# Editing a minibinder against a Xanthobacter anti-sigma factor antagonist

The target, an anti-sigma factor antagonist from Xanthobacter (possibly one domain of it): MKIEKKSLGPDLVLVVLDGRLDIGGAAQVEPEFKAACAEAQVLLVDLSGTPFMASIGIRLLLAGAKGLHRKGGVMRLFACDPQVEKVLRATGVDQLVSIYGTRDEALAVAGVSPASPTAT

The starting design, an 85-residue minibinder: PNNYYKLLIIDFADGFDVDEFNFDDDDDEEDDEEWREFNKQMKKQLKKVFEEFRKNGESKEEAGKKIARILRTLVDKLAEKLKKR

The two are predicted to dock like this:
């Protein structure tokens, strides 16, 4: 399980998760994932590399969303595997975090729009 | 077919000790009552599902459906309380 954290702006953090969010995977990424949640007001989570999400993975996401919510921030997920997305929606996680189909959709909602930096 | 329920139990299907299932946050001075209750109930109810899964030979799909129902109920309550603030 691998995690990459990128700052896209002053309060905008992208986290890329690559691997399985099972007991071992969640434990491996939890320290850096928590740090990303603490840094962000808007946390974007790329789940394109996460084919599995067990119940402990749900707990990890909800714990991060809780911390963001306490400071008025948000968590946004994108590029979910279809089965993982069904799990997230069946468990009600989508009521606490927004789920987007693509990176571009999640970035556009976060106010990041590379298509319009020329300002007309 | 909708096999996504199996994902929720997959970690415990290989003999994981349910007593090690940990939502620990012993120092919760900053935690809301809503989050504390959520974690307490999640741990309690999921532990029961995992014990039944291992003891009764329940299918991964059946155990996963129970987990999904538990989480949905708890997350719905949490979301409702957070909207009220």
């Amino acid at each position: 399980m691998k995690i990459e954290k990128k700052s896209l702006g002053p309060d905008l953090v992208l986290v890329v998760l690559d691997g399985r969010l099972d007991i071992g995977g969640a434990a491996q990424v939890e320290p850096e994932f928590k740090a990303a949640c603490a840094e962000a007001q808007v946390l974007l989570v790329d789940l394109s590399g996460t084919p599995f999400m067990a119940s402990i993975g749900i707990r990890l996401l909800l714990a991060g969303a809780k911390g963001l919510h306490r400071k008025g921030g948000v968590m946004r997920l994108f590029a979910c595997d279809p089965q993982v997305e069904k799990v997230l929606r069946a468990t009600g996680v989508d009521q606490l975090v927004s789920i987007y189909g693509t990176r571009d959709e999640a970035l556009a909602v976060a106010g990041v729009s590379p298509a319009s930096p020329t300002a007309t | 077919p909708n096999n996504y329920y199996k994902l929720l139990i997959i970690d415990f299907a290989d003999g994981f000790d349910v007593d090690e299932f940990n939502f620990d946050d012993d120092d919760d001075e900053e935690d809301d009552e809503e989050w504390r209750e959520f974690n307490k109930q999640m741990k309690k109810q999921l532990k029961k599902v995992f014990e039944e899964f291992r003891k009764n030979g329940e299918s991964k799909e059946e155990a996963g459906k129970k987990i999904a129902r538990i989480l949905r109920t708890l997350v719905d309550k949490l979301a409702e309380k957070l909207k009220k603030r």

The site on the target was mostly helical. It combined hydrophobic residues (Ile23, Phe52, Ile56, Leu62, Val87, Leu96) with a basic strip (Arg59, Lys66, Arg70) and accessible backbone. The binder's first helix lay against target Phe52 and Val87, and a long aromatic and acidic loop ran from target Ile23 to the basic strip. Its second helix covered target Leu62, and its third followed the target from Arg89 to Leu96.

All structures and binding effects here were computed, and none was measured. Each mutant was built from and compared with the best design so far, called the reference.

1. Consider P1S/L7Q. Relative to the starting reference, predicted affinity was raised. In the first helix, Leu7 had rested against target Phe52, Gln83 and Val87. Gln7 kept the first and last of these and added a hydrogen bond to the backbone of target Met53. Position 1 only grazed the target before and after, so the new bond seemed the likelier cause. Both edits were carried forward.

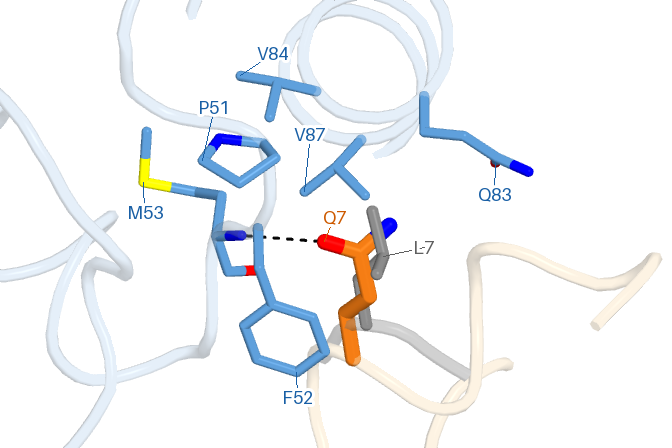
L7Q near target Phe52, Met53 and Val87, with the old side chain gray, the new one orange and target residues blue. These views use one predicted model apiece and draw its polar contacts as dashes; some don't hold up in repeat predictions, and the text doesn't count them.

2. The predicted effect of F16L/W35F on target engagement was a large reduction. Loop residue Phe16 had touched target Ile23 and Ile56, while Trp35 in the second helix lay against target Lys66. The mutant could not be placed reliably, perhaps because two smaller side chains covered too little surface.

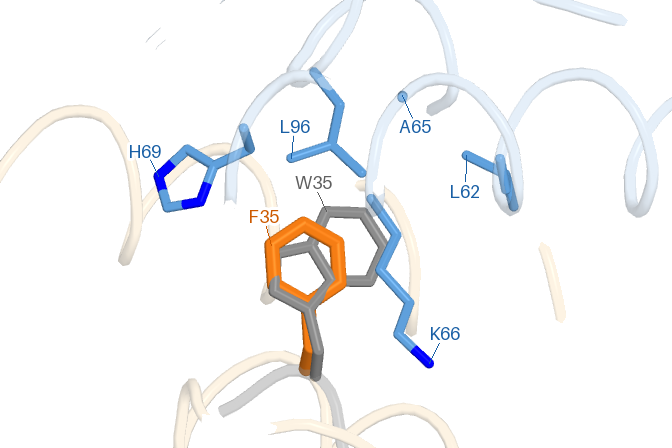
W35F laid onto the reference pose, near target Leu62, Ala65 and Lys66.

3. The thing to know about Y4L/L8Q/D11E/A79R is that it weakened the modelled interaction. The binder shifted, and Gln8 took over the contacts of Gln7 with target Phe52, Met53 and Val87. Leu4 kept only target Gln83 of the tyrosine's three partners, and Glu11 left target Ile23 for a salt bridge with target Arg20. In the third helix, Arg79 added a bond to the backbone of target Gln95. The new polar contacts apparently did not repay the rearrangement of the first helix.

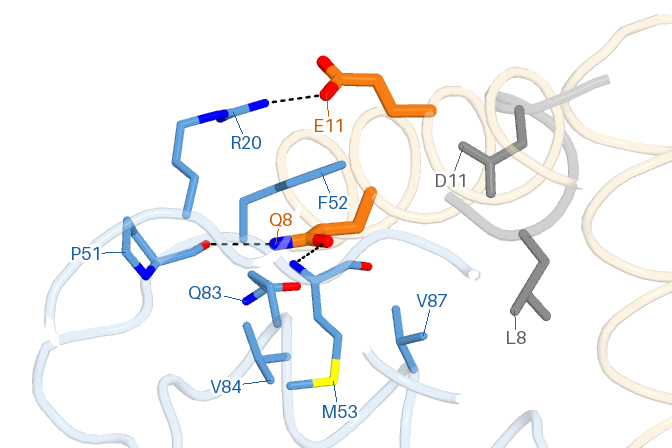
L8Q and D11E near target Arg20, Phe52 and Met53, with the reference laid onto the new pose.

4. The Y4D/V75N mutant's predicted binding fell far short of the reference. Tyr4 had covered target Gln83, Lys86 and Val87, and Val75 in the third helix had met target Gly92 and Leu96. No dependable pose emerged. Short polar side chains are costly to bury, which probably made them poor substitutes here.

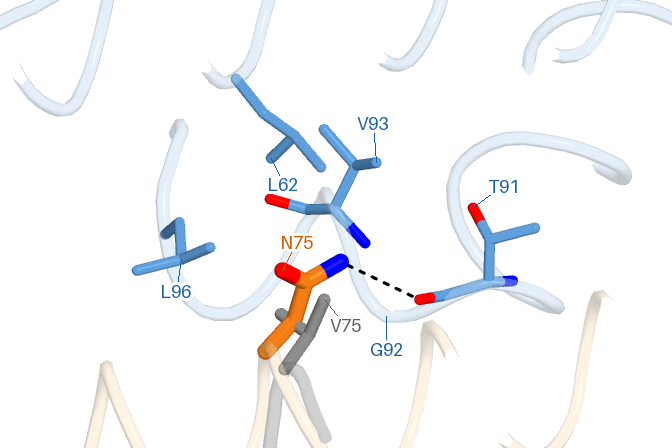
V75N near target Leu62, Gly92 and Leu96.

5. Consider Q7E/D26F. Expected affinity was lower than for the reference. Glu7 still touched target Phe52 but lost the bond to target Met53, plausibly because a carboxylate cannot donate a hydrogen bond as an amide can. In the loop, Phe26 made new contacts with target Leu62, Ala63 and Lys66, but binder Phe23, Asp31 and Trp35 each lost a contact with the basic strip.

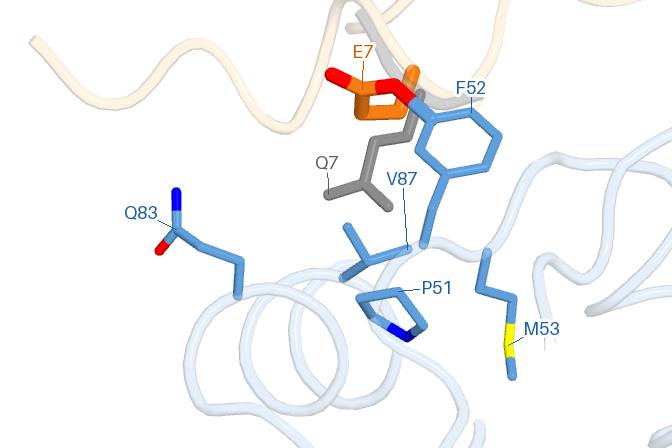
Q7E near target Phe52, Met53 and Val87.

6. The computed effect of F38M/L71Y/R72T/L78W was sharply reduced engagement, with no trustworthy placement. Arg72 in the third helix had bonded to the target backbone at Arg89 and Thr91 and paired with target Asp94. Binder Phe38, Leu71 and Leu78 had touched target Leu62, Thr91 and Leu96, respectively. Threonine lacks arginine's reach and charge, though any of the four edits could have contributed.

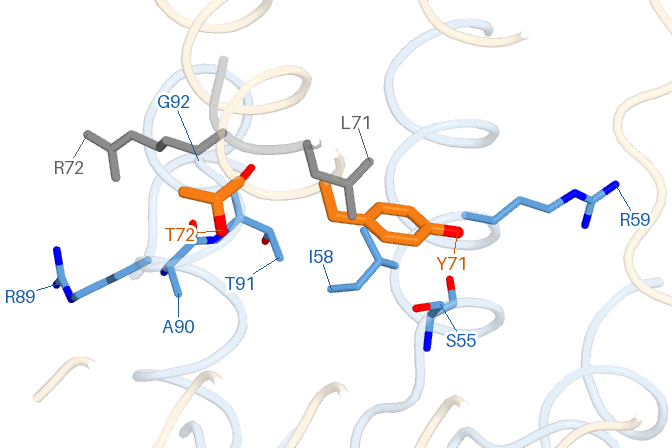
R72T and L71Y laid onto the reference pose, near target Ile58, Arg89 and Thr91.

7. The thing to know about N22D/D26E is that it left the predicted interaction about the same. Asn22 had made a backbone hydrogen bond with target Arg59, which Asp22 merely brushed. Position 26 had no lasting contact with either acid in place. The loop seemed to tolerate these modest changes, and neither was kept.

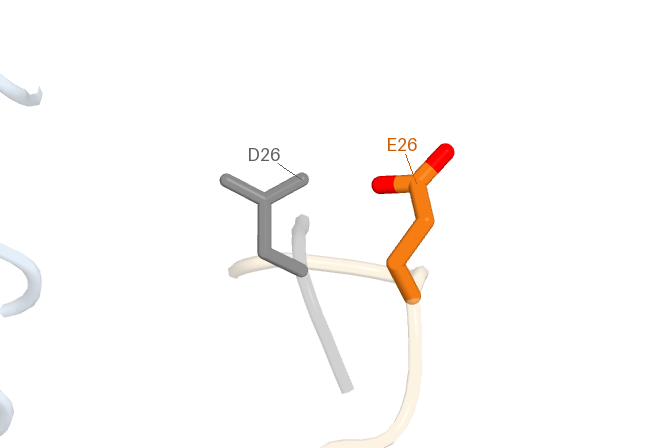
D26E with the reference laid onto the new pose and no target residue near enough to draw.

8. The F23Y/L71V mutant greatly underperformed the reference in predicted binding. Loop residue Phe23 had spanned target Arg59, Leu62 and Ala63, whereas Tyr23 reached only the arginine. Val71 touched target Thr91, as leucine had. The added hydroxyl may have suited the nonpolar patch poorly, but the contacts did not fully explain so large a drop.

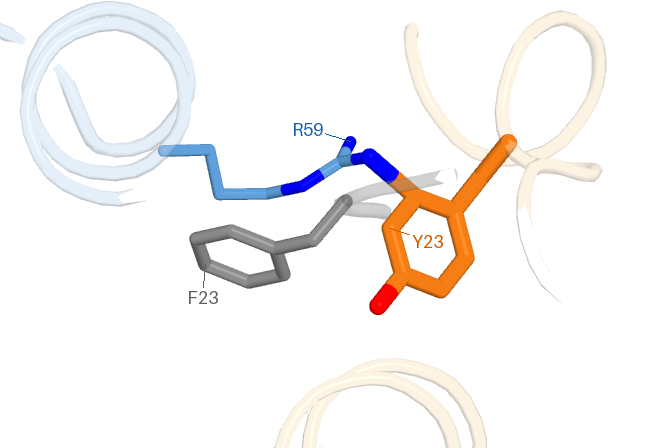
F23Y beside target Arg59, with the reference laid onto the new pose.

9. Consider E20Q/W35D/F38M/L71I. Computed affinity was greatly lowered, and the binder's position became uncertain. Glu20 had only skimmed target Arg59, so the likelier losses were at Trp35, Phe38 and Leu71, which had rested on target Lys66, Leu62 and Thr91. Aspartate could in principle pair with a lysine, but it offers nothing like tryptophan's broad face.

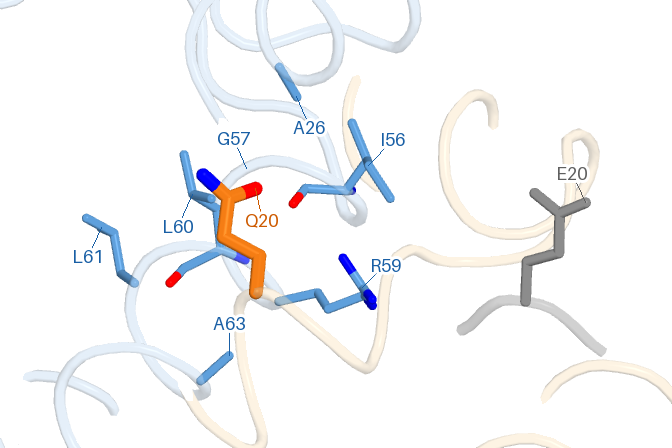
E20Q laid onto the reference pose, near target Ile56, Arg59 and Leu60.

10. The effect of Q7L/D11Y/E30D/A79I on modelled engagement was a steep decline, leaving no reliable pose. Gln7 and Asp11 had bonded to the target backbone at Met53 and Ile23. Ala79 had sat against target Gln95 and Leu96, while Glu30 had no regular partner. Replacing both polar anchors on the first helix was a plausible cause.

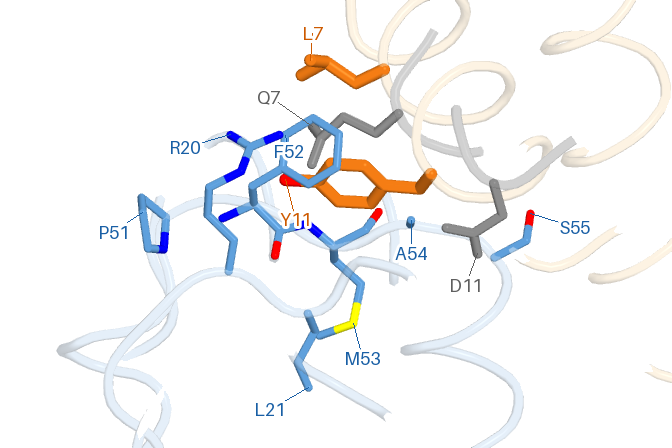
D11Y and Q7L laid onto the reference pose, near target Arg20, Phe52 and Met53.

11. The thing to know about D28F/R72I is that it severely weakened the predicted interaction. No convincing complex was found. Asp28 had made no stable contact, so suspicion fell on position 72, where an isoleucine side chain could neither bond to the backbone of target Arg89 nor pair with target Asp94. A phenylalanine in the acidic loop may also have hurt.

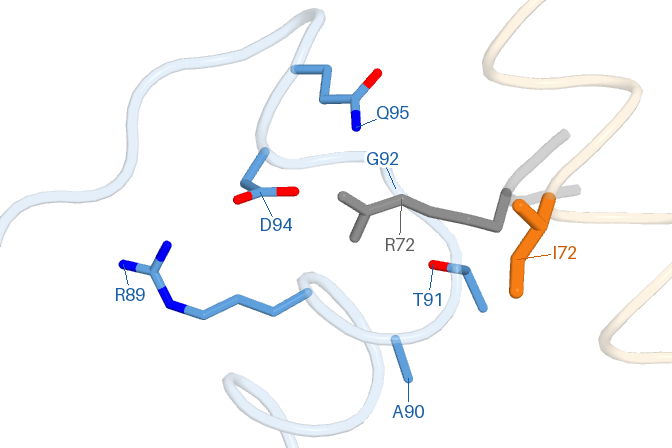
R72I near target Arg89, Thr91 and Asp94.

12. The S1N/F21S mutant's expected binding trailed the reference by a wide margin. Loop residue Phe21 had lain across target Ser55, Ile56 and Arg59, but neither Ser21 nor Asn1 held a contact. The binder shifted, with Tyr4 leaving target Lys86 and Val87 and Phe12 reaching target Ile58 and Val87. Since position 1 had been marginal, the missing ring probably mattered more.

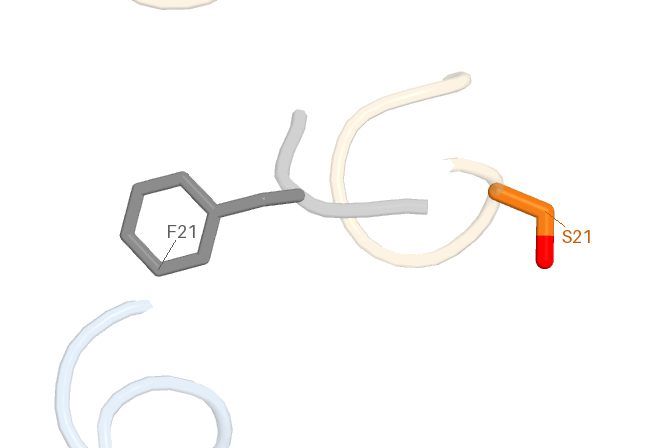
F21S with the reference laid onto the new pose and no target residue within drawing range.

13. Consider Q7L/F23D/W35D/A68Y. Predicted affinity was far lower, and no pose could be trusted. The edits removed the amide bonded to target Met53, replaced two rings along the basic strip with acids, and added bulk where Ala68 had met target Ala90. Their effects could not be separated, but complementary charge did not rescue the combination.

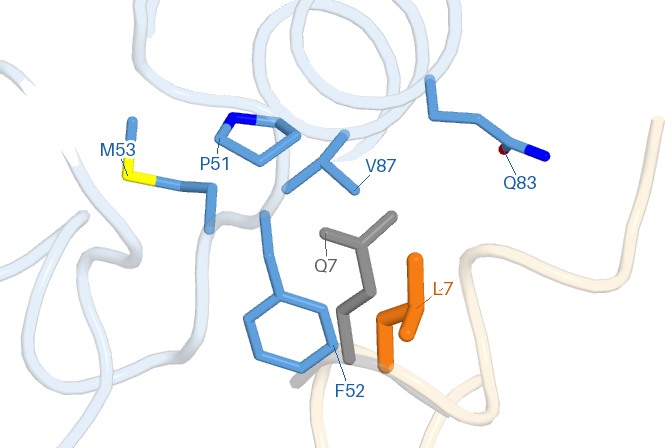
Q7L laid onto the reference pose, near target Phe52, Met53 and Gln83.

14. The predicted effect of F21Y/R85S was improved engagement. Tyr21 kept the ring's contacts with target Ile56 and Arg59, traded target Ser55 for Ile23, and added a hydrogen bond to that arginine. At the binder's C-terminus, previously without a steady partner, Ser85 just grazed target His69. A ring that could also hydrogen-bond was the likelier explanation, and both edits entered the reference.

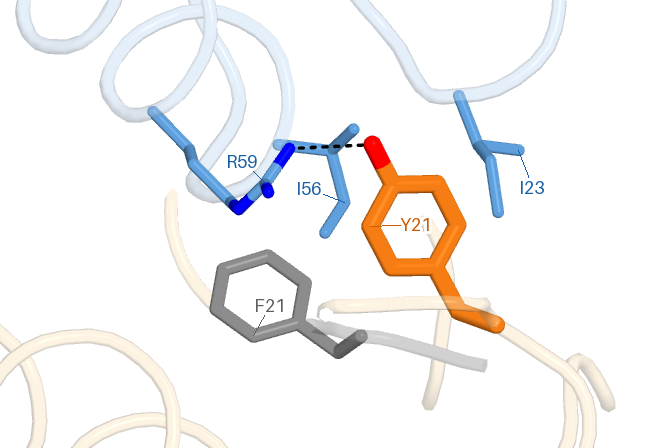
F21Y near target Ile23, Ile56 and Arg59, with the earlier binder laid onto the new pose.

15. The thing to know about D11E/F50L/D76S/S85Q is that it strengthened the computed interaction. Gln85 gained a hydrogen bond to target Arg70. Like the aspartates before them, Glu11 bonded to the backbone of target Ile23, despite the like charge of target Asp22, and Ser76 bonded to target Gln95. Position 50 stayed off the interface. Binder Phe12 gained target Ile23, while three third-helix residues lost target Leu96. These mixed changes singled out no cause. All four edits were carried forward.

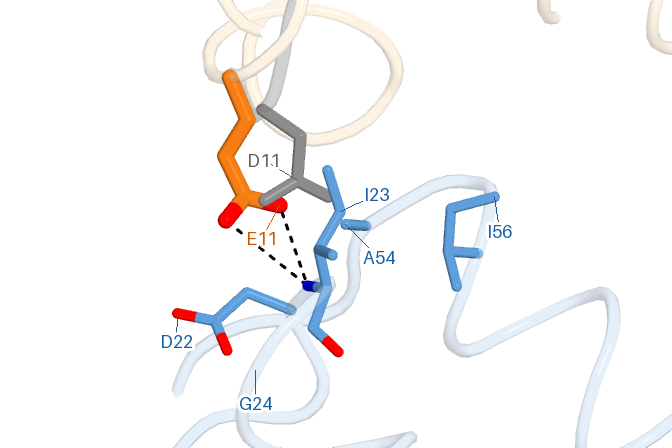
D11E near target Asp22, Ile23 and Ala54.

16. The Q7L/A68V mutant's modelled binding underperformed the reference. Leu7 still touched target Phe52 but gave up glutamine's bonds to the target backbone at Met53 and Gln83, and neighbouring Leu8 lost its bond with target Ser55. Val68 reached target Thr91 as well as Ala90. The extra packing apparently did not offset the lost hydrogen bonds.

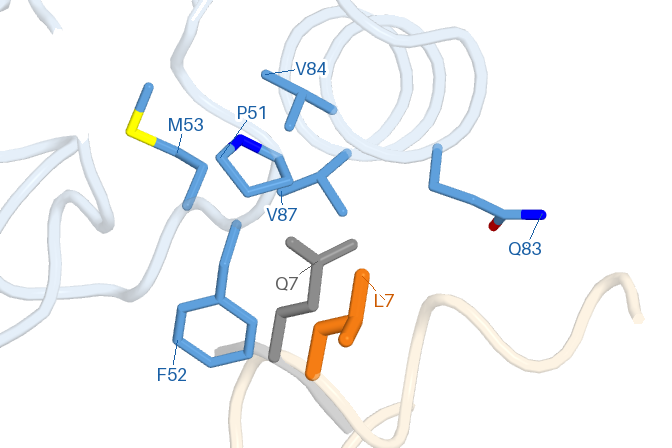
Q7L near target Phe52, Met53 and Gln83.

17. Consider I10F/D28N. Relative to the reference, predicted affinity was lowered. Phe10 met target Phe52 as isoleucine had, gaining no partner, and Leu8 stopped packing against target Ser55. In this reference Asp28 had formed a salt bridge with target Lys66, which neutral Asn28 lost. Either the missing charge or the added bulk could have been responsible.

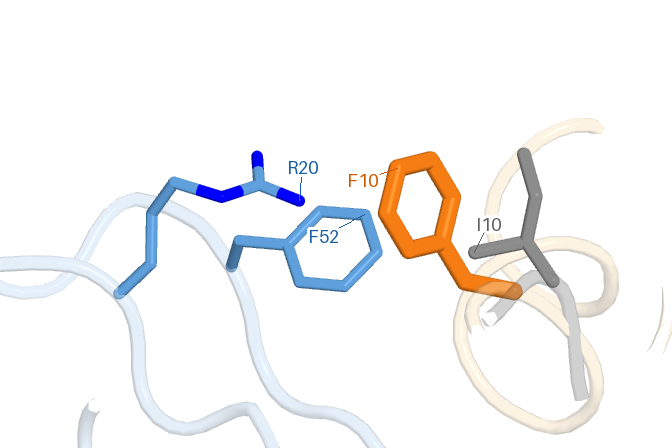
I10F near target Arg20 and Phe52.

The best design overall was mutant 15, which carried P1S/L7Q/D11E/F21Y/F50L/D76S/R85Q and was predicted to bind far better than the start, with a confidently modelled interface.

Its sequence: SNNYYKQLIIEFADGFDVDEYNFDDDDDEEDDEEWREFNKQMKKQLKKVLEEFRKNGESKEEAGKKIARILRTLVSKLAEKLKKQ

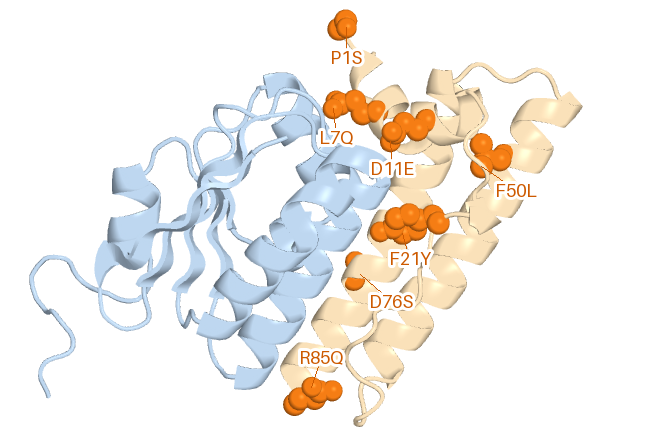
The final complex, with the target pale blue, the binder pale orange and side chains that differ from the start as orange spheres.

The predictions favored hydrophobic coverage supported by well-placed hydrogen bonds, although edits always came in groups, so each preference remained an inference. On the binder's first helix they favored an aromatic at position 4, aliphatic residues at 8 and 10, glutamine at 7 for the backbone of target Met53, and an acid at 11 for that of target Ile23. In the loop and second helix they favored rings at 16, 21, 23, 35 and 38. The best choices were tyrosine at 21 to bond with target Arg59, phenylalanine at 23 and tryptophan at 35, alongside loop acids facing target Lys66 and Arg70.

From the third helix onward, they favored leucine at 71, arginine at 72 for the target backbone around Arg89, a nonpolar residue at 75 and glutamine at 85 near target Arg70. They argued against shrinking the binder's interface aromatics or trading them for acids, replacing Gln7 or Arg72, and adding new contacts at the expense of established ones.